# Nanobody variants against a PepSY-like domain

The nanobody covered a patch formed by the target's N-terminal helix and the edge of the neighbouring β-sheet. The target was a putative beta-lactamase-inhibitor-like PepSY-like domain-containing protein from Sphingobacterium. All structures and binding outcomes here were computed, not measured.

Target: MWILVNSFQQKFPKAKKVDWELKGNVYEAEFETDLFGIDQEVWFQHNGKLLRYKTEINIRELPKSVLNRVKRDFPGYRIEDAKKITAEQKVSYAFEVKSRKEEWKLVLDSEGNVLTKVRD

Starting nanobody: QLQLVESGGGLVQAGGSLRLSCTASGFTDENGWFRQGPGKEREFVASIELRGGETYYADSVKGRFTISRDNAKNTLYLQMNSLKSEDTAVYYCAAEKGTSEKKIKFNVYWGKGTRVTVSS

A model of the two together, with the target as the first chain:
Amino acid sequence: MWILVNSFQQKFPKAKKVDWELKGNVYEAEFETDLFGIDQEVWFQHNGKLLRYKTEINIRELPKSVLNRVKRDFPGYRIEDAKKITAEQKVSYAFEVKSRKEEWKLVLDSEGNVLTKVRD
Amino acid sequence: QLQLVESGGGLVQAGGSLRLSCTASGFTDENGWFRQGPGKEREFVASIELRGGETYYADSVKGRFTISRDNAKNTLYLQMNSLKSEDTAVYYCAAEKGTSEKKIKFNVYWGKGTRVTVSS
């Protein structure tokens, strides 16, 4: 416990409202940063290794490849609730695309390939 | 919200002794001491478990430092003997408190720190 808690404090020294949960062999921390209360989640192994980092982002932070894929496959839809996910040096982007009639939850890699597509 | 208040820091000559105290505003499950020396990362010093009273020490302080707690007073102690110049740091009290029945969910609290300076 103390190894991963210390690793978290060093990596995120300004984290606020930190809530920990043990899920099987993995520790999850949910927290906010100082300026805008941006929601973040990190996952650690018991030994303090960072497994995954998930943070809210602005739509403007989505790569062109991701934006182009959405524009092609969901013309006229709006993008909401964008998040950046880093795991094992791989980056993916999770967000919702919405129209008046339907909503989809998408996860794309940094090259615009669809990893997950689920209708809400 | 749990509050932690450290005291007992100060200036001491090498080879001397100092006792740090940390009083919690409520019950805690596990406790620890950390320190951050000038230009260094915060490092683990010692911890104590509530049940069984098991203690753990960083190699750099074994045999010189003793962690203890007084559950009736919600107070954590660090007895520091044979102090060295490399023990100069801000010392932080930390506490873990479970927020669920099986401690699957928990919070970690940090004190503001107390400064220890070891002069030659």
């Amino acid at each position: 416990m103390w190894i991963l808690v210390n690793s978290f404090q060093q990596k995120f020294p300004k984290a606020k409202k930190v809530d920990w949960e043990l899920k099987g062999n993995v520790y999850e921390a949910e927290f906010e940063t100082d300026l805008f209360g941006i929601d973040q989640e990190v996952w650690f192994q018991h030994n303090g290794k960072l497994l995954r980092y998930k943070t809210e982002i602005n739509i403007r932070e989505l790569p062109k490849s991701v934006l182009n894929r959405v524009k092609r496959d969901f013309p006229g839809y709006r993008i909401e609730d964008a998040k950046k996910i880093t795991a094992e040096q791989k980056v993916s982007y999770a967000f919702e695309v919405k129209s008046r009639k339907e909503e989809w939850k998408l996860v794309l890699d940094s090259e615009g390939n669809v990893l997950t597509k689920v209708r809400d | 919200q749990l509050q932690l208040v450290e005291s007992g820091g100060g200036l001491v000559q090498a080879g001397g002794s100092l006792r740090l105290s940390c009083t919690a505003s409520g019950f805690t499950d596990e406790n620890g001491w950390f320190r951050q020396g000038p230009g260094k990362e915060r490092e683990f010093v010692a911890s104590i478990e509530l049940r069984g009273g098991e203690t753990y020490y960083a190699d750099s302080v074994k045999g010189r430092f003793t962690i203890s707690r007084d559950n009736a007073k919600n107070t954590l102690y660090l007895q520091m003997n044979s102090l060295k110049s490399e023990d100069t740091a801000v010392y932080y009290c930390a506490a873990e408190k479970g927020t669920s029945e099986k401690k699957i969910k928990f919070n970690v609290y940090w004190g503001k720190g107390t400064r220890v300076t070891v002069s030659s």

Numbering runs sequentially along each chain, without an antibody scheme. In the starting model, the binder's CDR1 and framework met the helix around target W2 and N6, while CDR3 ran alongside target V18 to L22. Each mutant was built on and compared with the parent, the best design at that point.

## G32F+I104L

Binder G32, at the end of CDR1, grazed target W2, and I104 in CDR3 shared a backbone hydrogen bond with target L22. Predicted engagement of the target waned, and the parent stayed. The mutant could not be placed reliably, so its contacts offered no explanation.

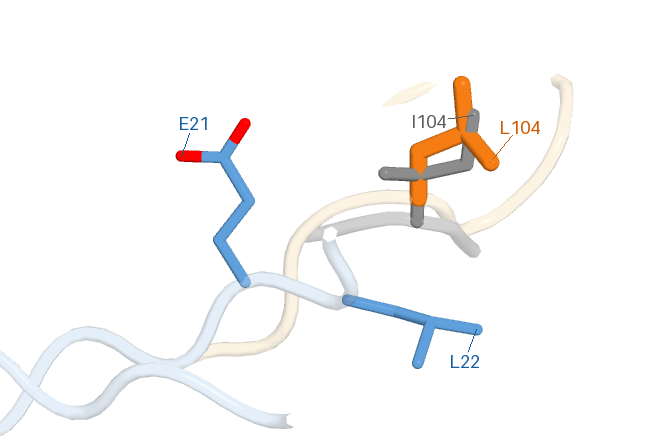
I104L beside target E21 and L22, with the old side chain gray, the new one orange and target residues blue. Dashes in these pictures mark polar contacts in a single prediction; the text goes by what most predictions agree on, which may be fewer bonds.

## D29N+G32F+I104L

The same two edits were joined by one at D29, a CDR1 residue without lasting target contact. The modelled interaction gained strength, and this mutant became the parent. F32 packed against target M1 and W2, L104 kept the backbone bond, and framework contacts shifted, with binder F44 reaching target N6. Only D29N separated this mutant from the previous one. Since N29 made no steady contact either, it probably acted indirectly, through charge or loop shape.

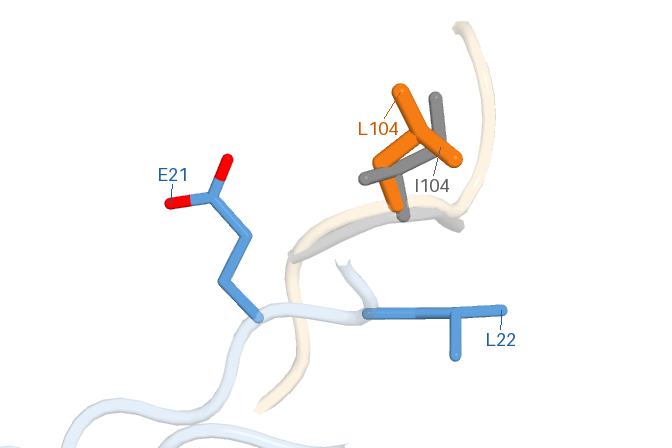
I104L near target E21 and L22.

## G98V

G98 in CDR3 had no consistent contact with the target. For predicted binding, G98V was beneficial, and it was carried forward. Valine also stayed off the target, but binder L104 now packed against target L22. Replacing a flexible glycine may have steadied the loop.

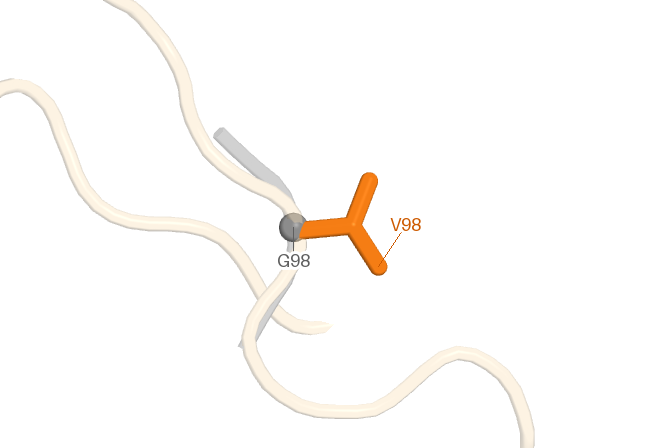
G98V, with no target residue close enough to draw.

## F32G+F106M+V108D

Binder F32 lay against target M1 and W2, and V108 against target V5. Binder F106 touched target M1, W20 and Y27 and paired with the W20 backbone. The mutant was predicted to perform far worse than the parent. In its altered pose, G32 only brushed W2, M106 lost Y27 and the backbone bond, and D108 hydrogen-bonded to W2. Lost hydrophobic packing was a likely cause, though no single edit could be blamed.

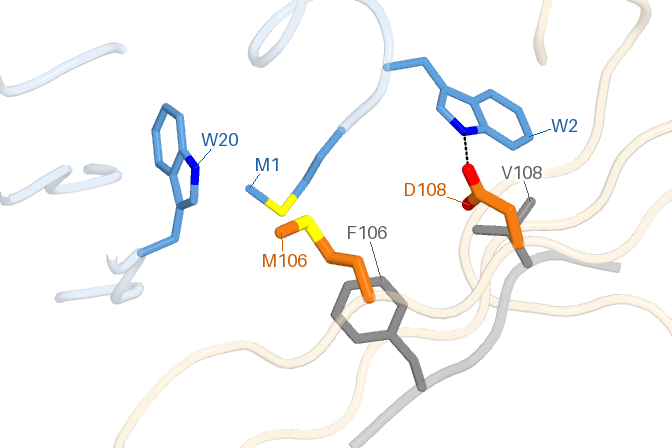
F106M and V108D with target M1, W2 and W20, the old binder laid onto the new pose.

## E96F+K103N+K105I

In CDR3, E96 touched target M1, K103 skimmed target E21 and L22, and K105 rested on E21. Predicted binding went down. F96 still met M1, but N103 and I105 barely reached the strand. Removing two positive charges near the acidic E21 may have outweighed contacts gained elsewhere.

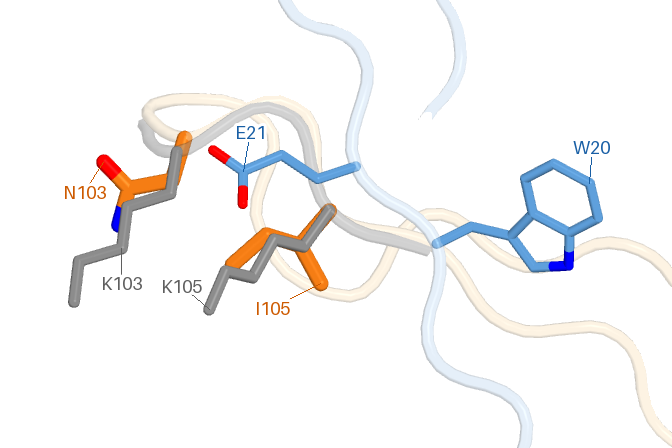
K105I and K103N beside target W20 and E21.

## N107I

In the parent, binder N107 lightly touched target V18, D19 and W20. The edit sharply reduced predicted binding. No dependable pose emerged, although a branched, nonpolar side chain plausibly made a poor neighbour for the charged D19.

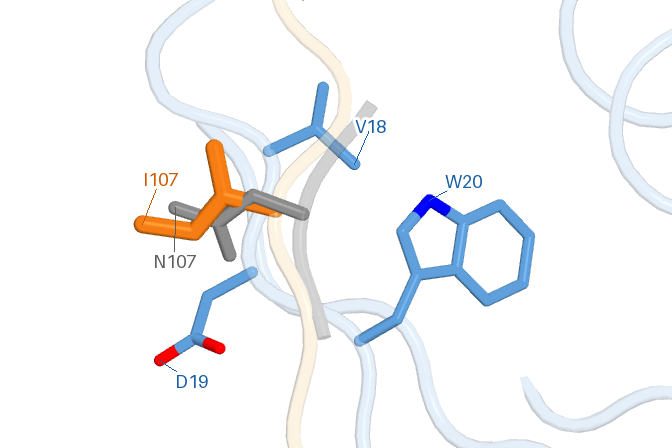
N107I beside target V18, D19 and W20.

## E96Q+N107K

Binder E96 rested on target M1, while N107 sat loosely by target D19. Predicted engagement intensified, and both edits entered the parent. Q96 kept the M1 contact, and K107 formed a salt bridge with D19. That charge pair was a plausible reason, but its effect was not separated from the removal of negative charge at 96.

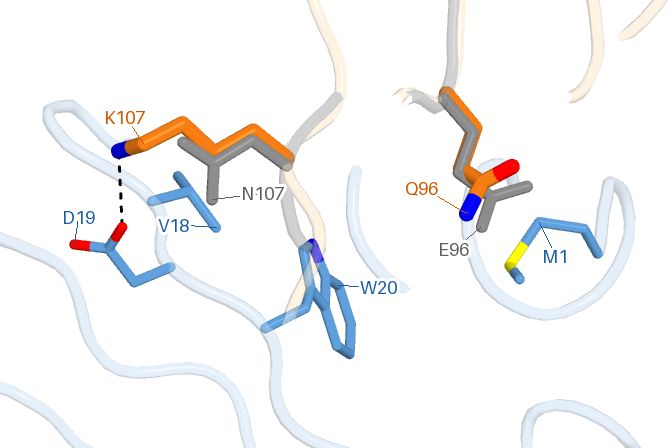
N107K and E96Q with target M1, V18, D19 and W20.

## S47I

Binder S47, at the base of CDR2, just reached target W2. The modelled interaction lost much of its strength against the parent. Yet I47 packed against W2, and binder E30 against target M1. These added contacts did not explain the loss, though isoleucine may have crowded a site suited to a small residue.

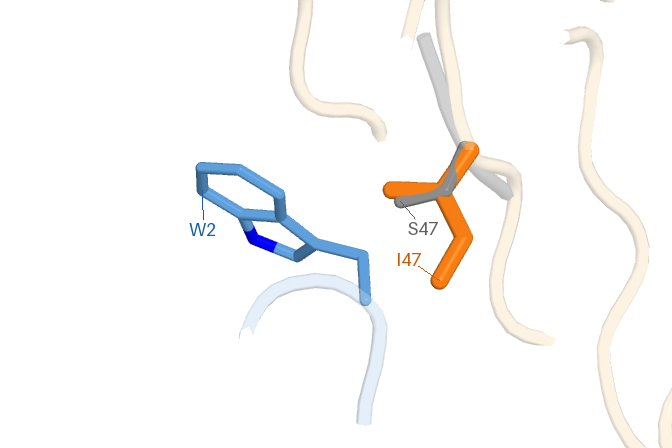
S47I next to target W2.

## G52S+K105T+K107P

G52 in CDR2 had no steady partner, whereas binder K105 lay on target E21 and K107 paired with target D19. For predicted binding, the combination was highly detrimental. The mutant had no reliable placement. Losing both lysines beside an acidic strand probably hurt, and proline may also have distorted the loop.

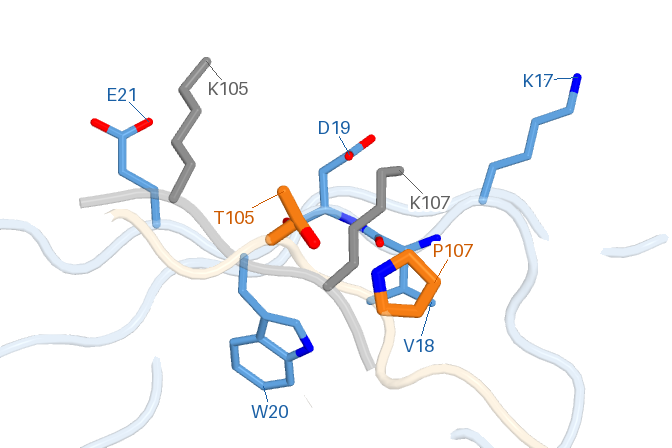
K105T and K107P laid onto the parent's pose, beside target K17 to E21.

## K105R

Binder K105 packed against target E21. The mutant was predicted to perform on par with the parent, which was retained. R105 added a salt bridge to E21, but binder K107 lost its bridge to target D19. One charge pair seemed to have been traded for another.

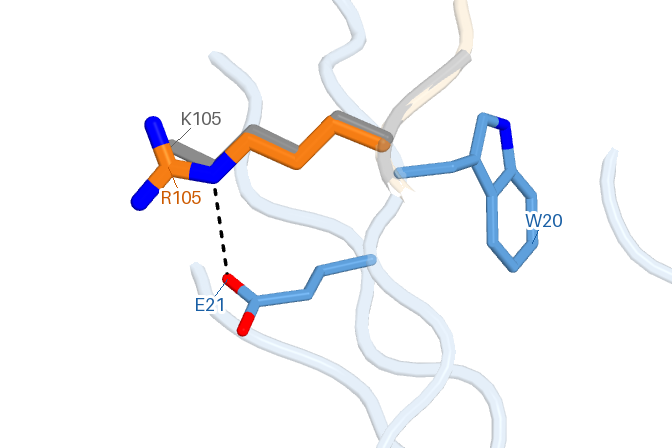
K105R beside target W20 and E21.

## L104I+F106P

Binder L104 and F106 held the sheet edge through backbone bonds to target L22 and W20, with the F106 ring among target M1, W20 and Y27. Predicted binding went down steeply, and no trustworthy pose remained. Proline lacks both an aromatic ring and a backbone NH, making it the likelier culprit, although it was not tested alone.

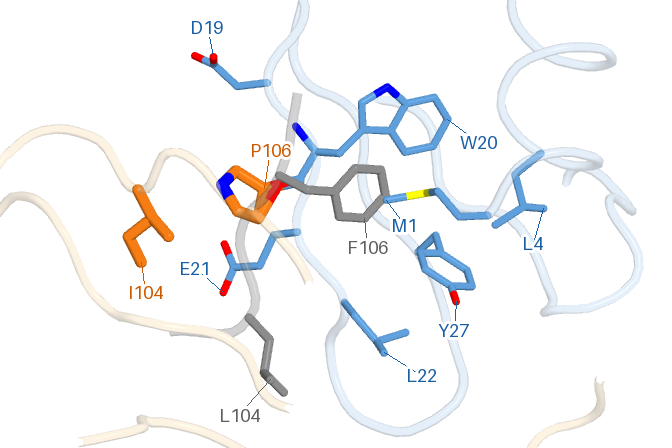
F106P and L104I with target residues including M1, W20, L22 and Y27.

## E30F

E30 in CDR1 made only glancing contact with target M1 and W2. The edit greatly reduced predicted binding and left the pose uncertain. Such faint contacts did not account for so large a drop. The bulky ring may have disturbed CDR1.

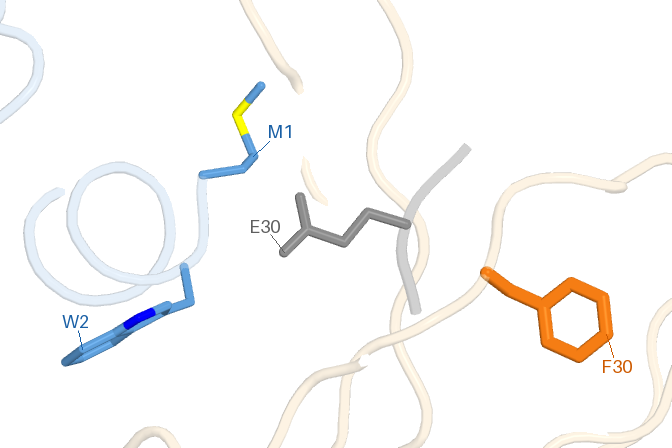
E30F laid onto the parent's pose, near target M1 and W2.

## K105Y+V108L

Binder K105 leaned on target E21, and V108 on V5 of the target helix. Predicted engagement waned severely, with no well-defined pose. Lost charge at 105 or extra bulk at 108 could each have contributed.

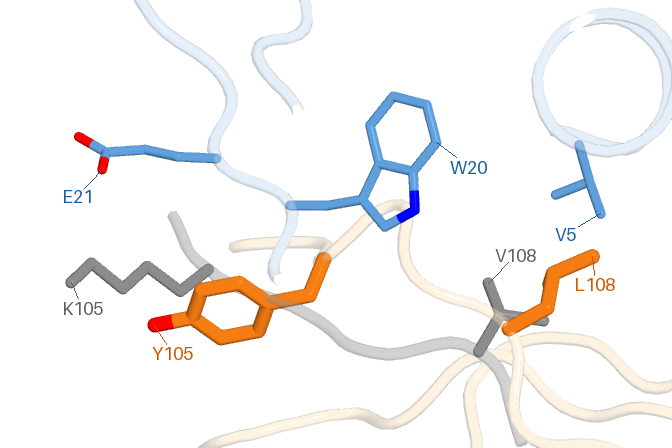
K105Y and V108L laid onto the parent's pose, with target V5, W20 and E21.

## F106L+K107P

Binder F106 sat among target M1, W20 and Y27, next to the bridge from K107 to target D19. The computed interaction lost a great deal of strength, and the binder could not be positioned with confidence. Removing the ring and the charge while constraining the backbone probably undermined pairing with the target strand.

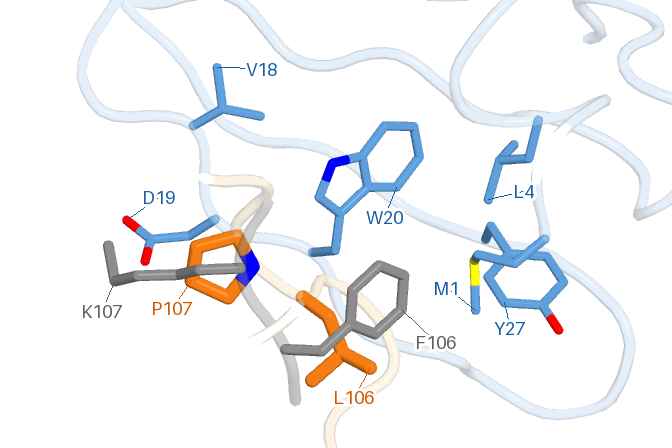
F106L and K107P laid onto the parent's pose, with target residues including M1, D19, W20 and Y27.

## Y56F+K107Y

Binder Y56, at the far end of CDR2, touched target W2, while K107 bridged to target D19. The pair of edits was strongly detrimental to predicted binding. F56 still met W2, and Y107 lay against target K17 and V18. The lost salt bridge seemed the likelier cause, though the missing Y56 hydroxyl could not be excluded.

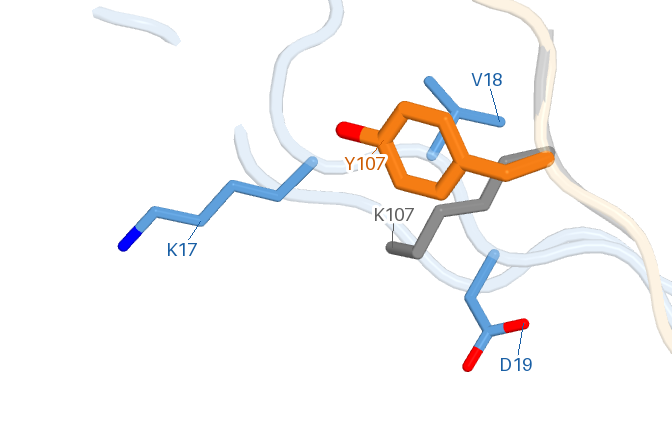
K107Y beside target K17, V18 and D19.

## L104V

Binder L104 met target L22 through both backbone and side chain. In the prediction, the mutant performed about as well as the parent and was not adopted. V104 preserved both contacts, suggesting that a smaller aliphatic side chain sufficed.

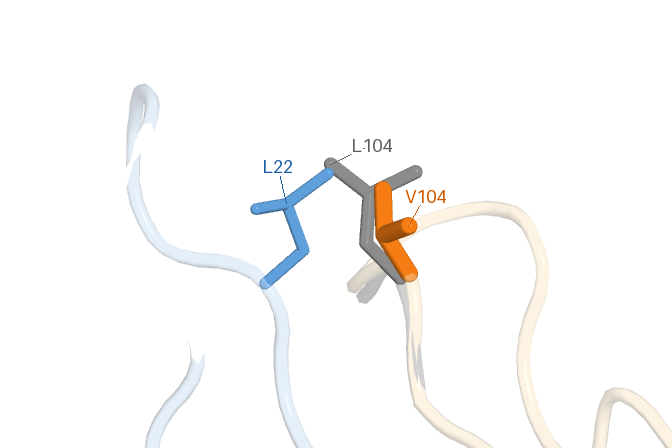
L104V against target L22.

## F32Y

Binder F32 covered target M1 and W2. Predicted binding stayed put, as did the parent. Y32 lay on target W2 and V5, while binder E30 took up contact with M1 and Q96 lost it. The helix apparently accommodated either ring.

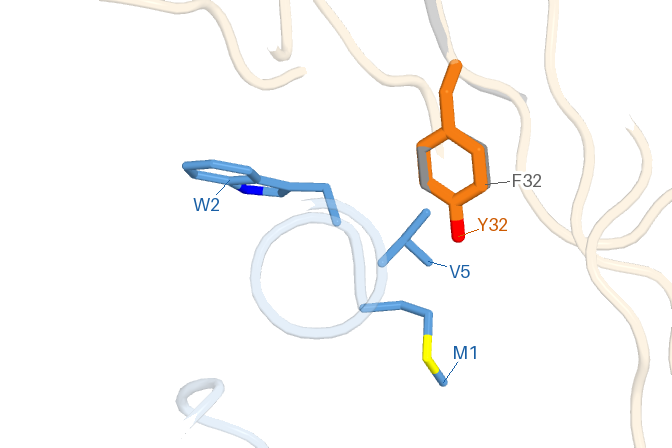
F32Y with target M1, W2 and V5.

## K103R+F106W

Binder K103 grazed target E21 and L22, and F106 nestled against target M1, W20 and Y27. The edits reduced predicted binding relative to the parent. R103 remained peripheral, while W106 kept the old contacts and also reached E21 and L22. The contacts did not explain the decline, though the larger ring may have fitted less comfortably.

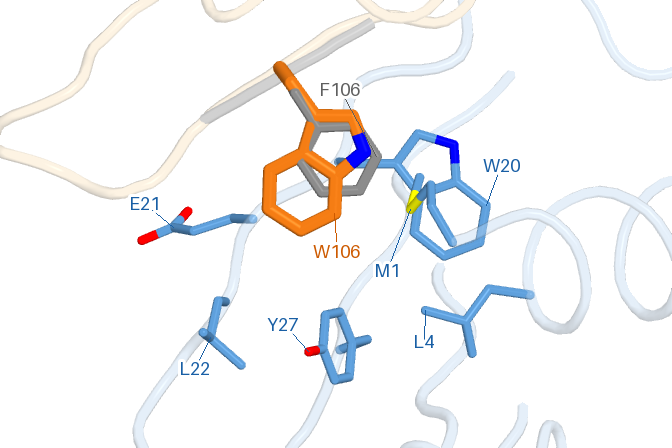
F106W among target M1, L4, W20, E21, L22 and Y27.

## F32Y+Y56K

Binder F32 and Y56 both touched target W2, with F32 also on target M1. Predicted engagement persisted essentially unchanged, and the parent stayed. Y32 again shifted toward target V5, and K56 still packed against W2, perhaps using its aliphatic stem in place of the ring. Binder R42 gained a backbone hydrogen bond to target Q9 as F44 lost its own to target N6.

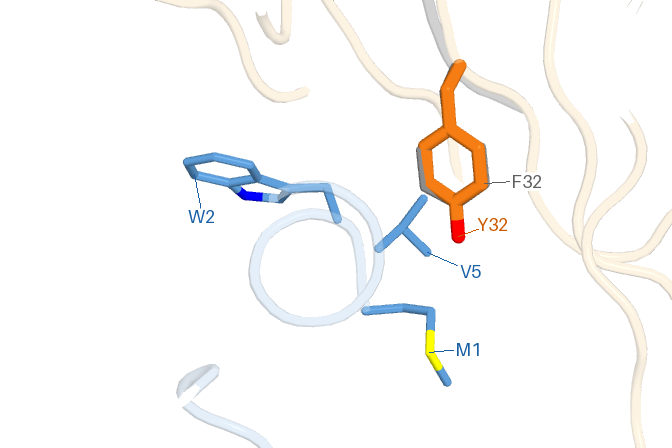
F32Y beside target M1, W2 and V5.

## D29N+G32F+E96Q+G98V+I104L+N107K

The best design carried these six edits. Its predicted binding was far better than that of the start, and its interface was modelled with moderate confidence.

Final nanobody: QLQLVESGGGLVQAGGSLRLSCTASGFTNENFWFRQGPGKEREFVASIELRGGETYYADSVKGRFTISRDNAKNTLYLQMNSLKSEDTAVYYCAAQKVTSEKKLKFKVYWGKGTRVTVSS

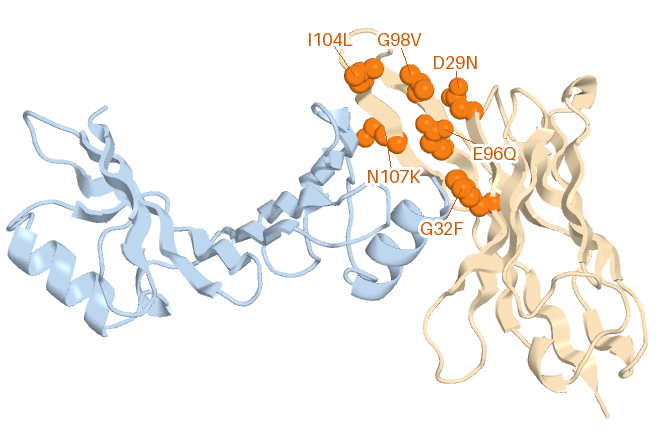
The whole final complex, with the target pale blue, the binder pale orange and side chains that differ from the start as orange spheres.

## What the predictions favored

Along the sheet edge, the predictions favored a CDR3 whose backbone paired with target W20 and L22. Phenylalanine at binder 106 lay at the centre, against target M1, W20 and Y27. Every mutant replacing it fared worse, although each carried other edits. Around it, the preferred binder residues were leucine or valine at 104, lysine or arginine at 105 facing target E21, and lysine at 107 facing target D19.

On the helix, the models favored phenylalanine or tyrosine at binder 32 over target W2, and valine at 108 against target V5. Binder F34, R42, F44 and W110 completed this face, with Q96 on target M1. Binder 56 appeared tolerant, accepting lysine alongside F32Y. Away from direct contact, asparagine at 29 and valine at 98 were preferred.

The predictions argued against proline in the pairing stretch of CDR3, uncharged replacements for the lysines facing the acidic strand, and bulky hydrophobic residues such as phenylalanine at binder 30 or isoleucine at 47. Extra contacts alone did not reliably improve predicted binding.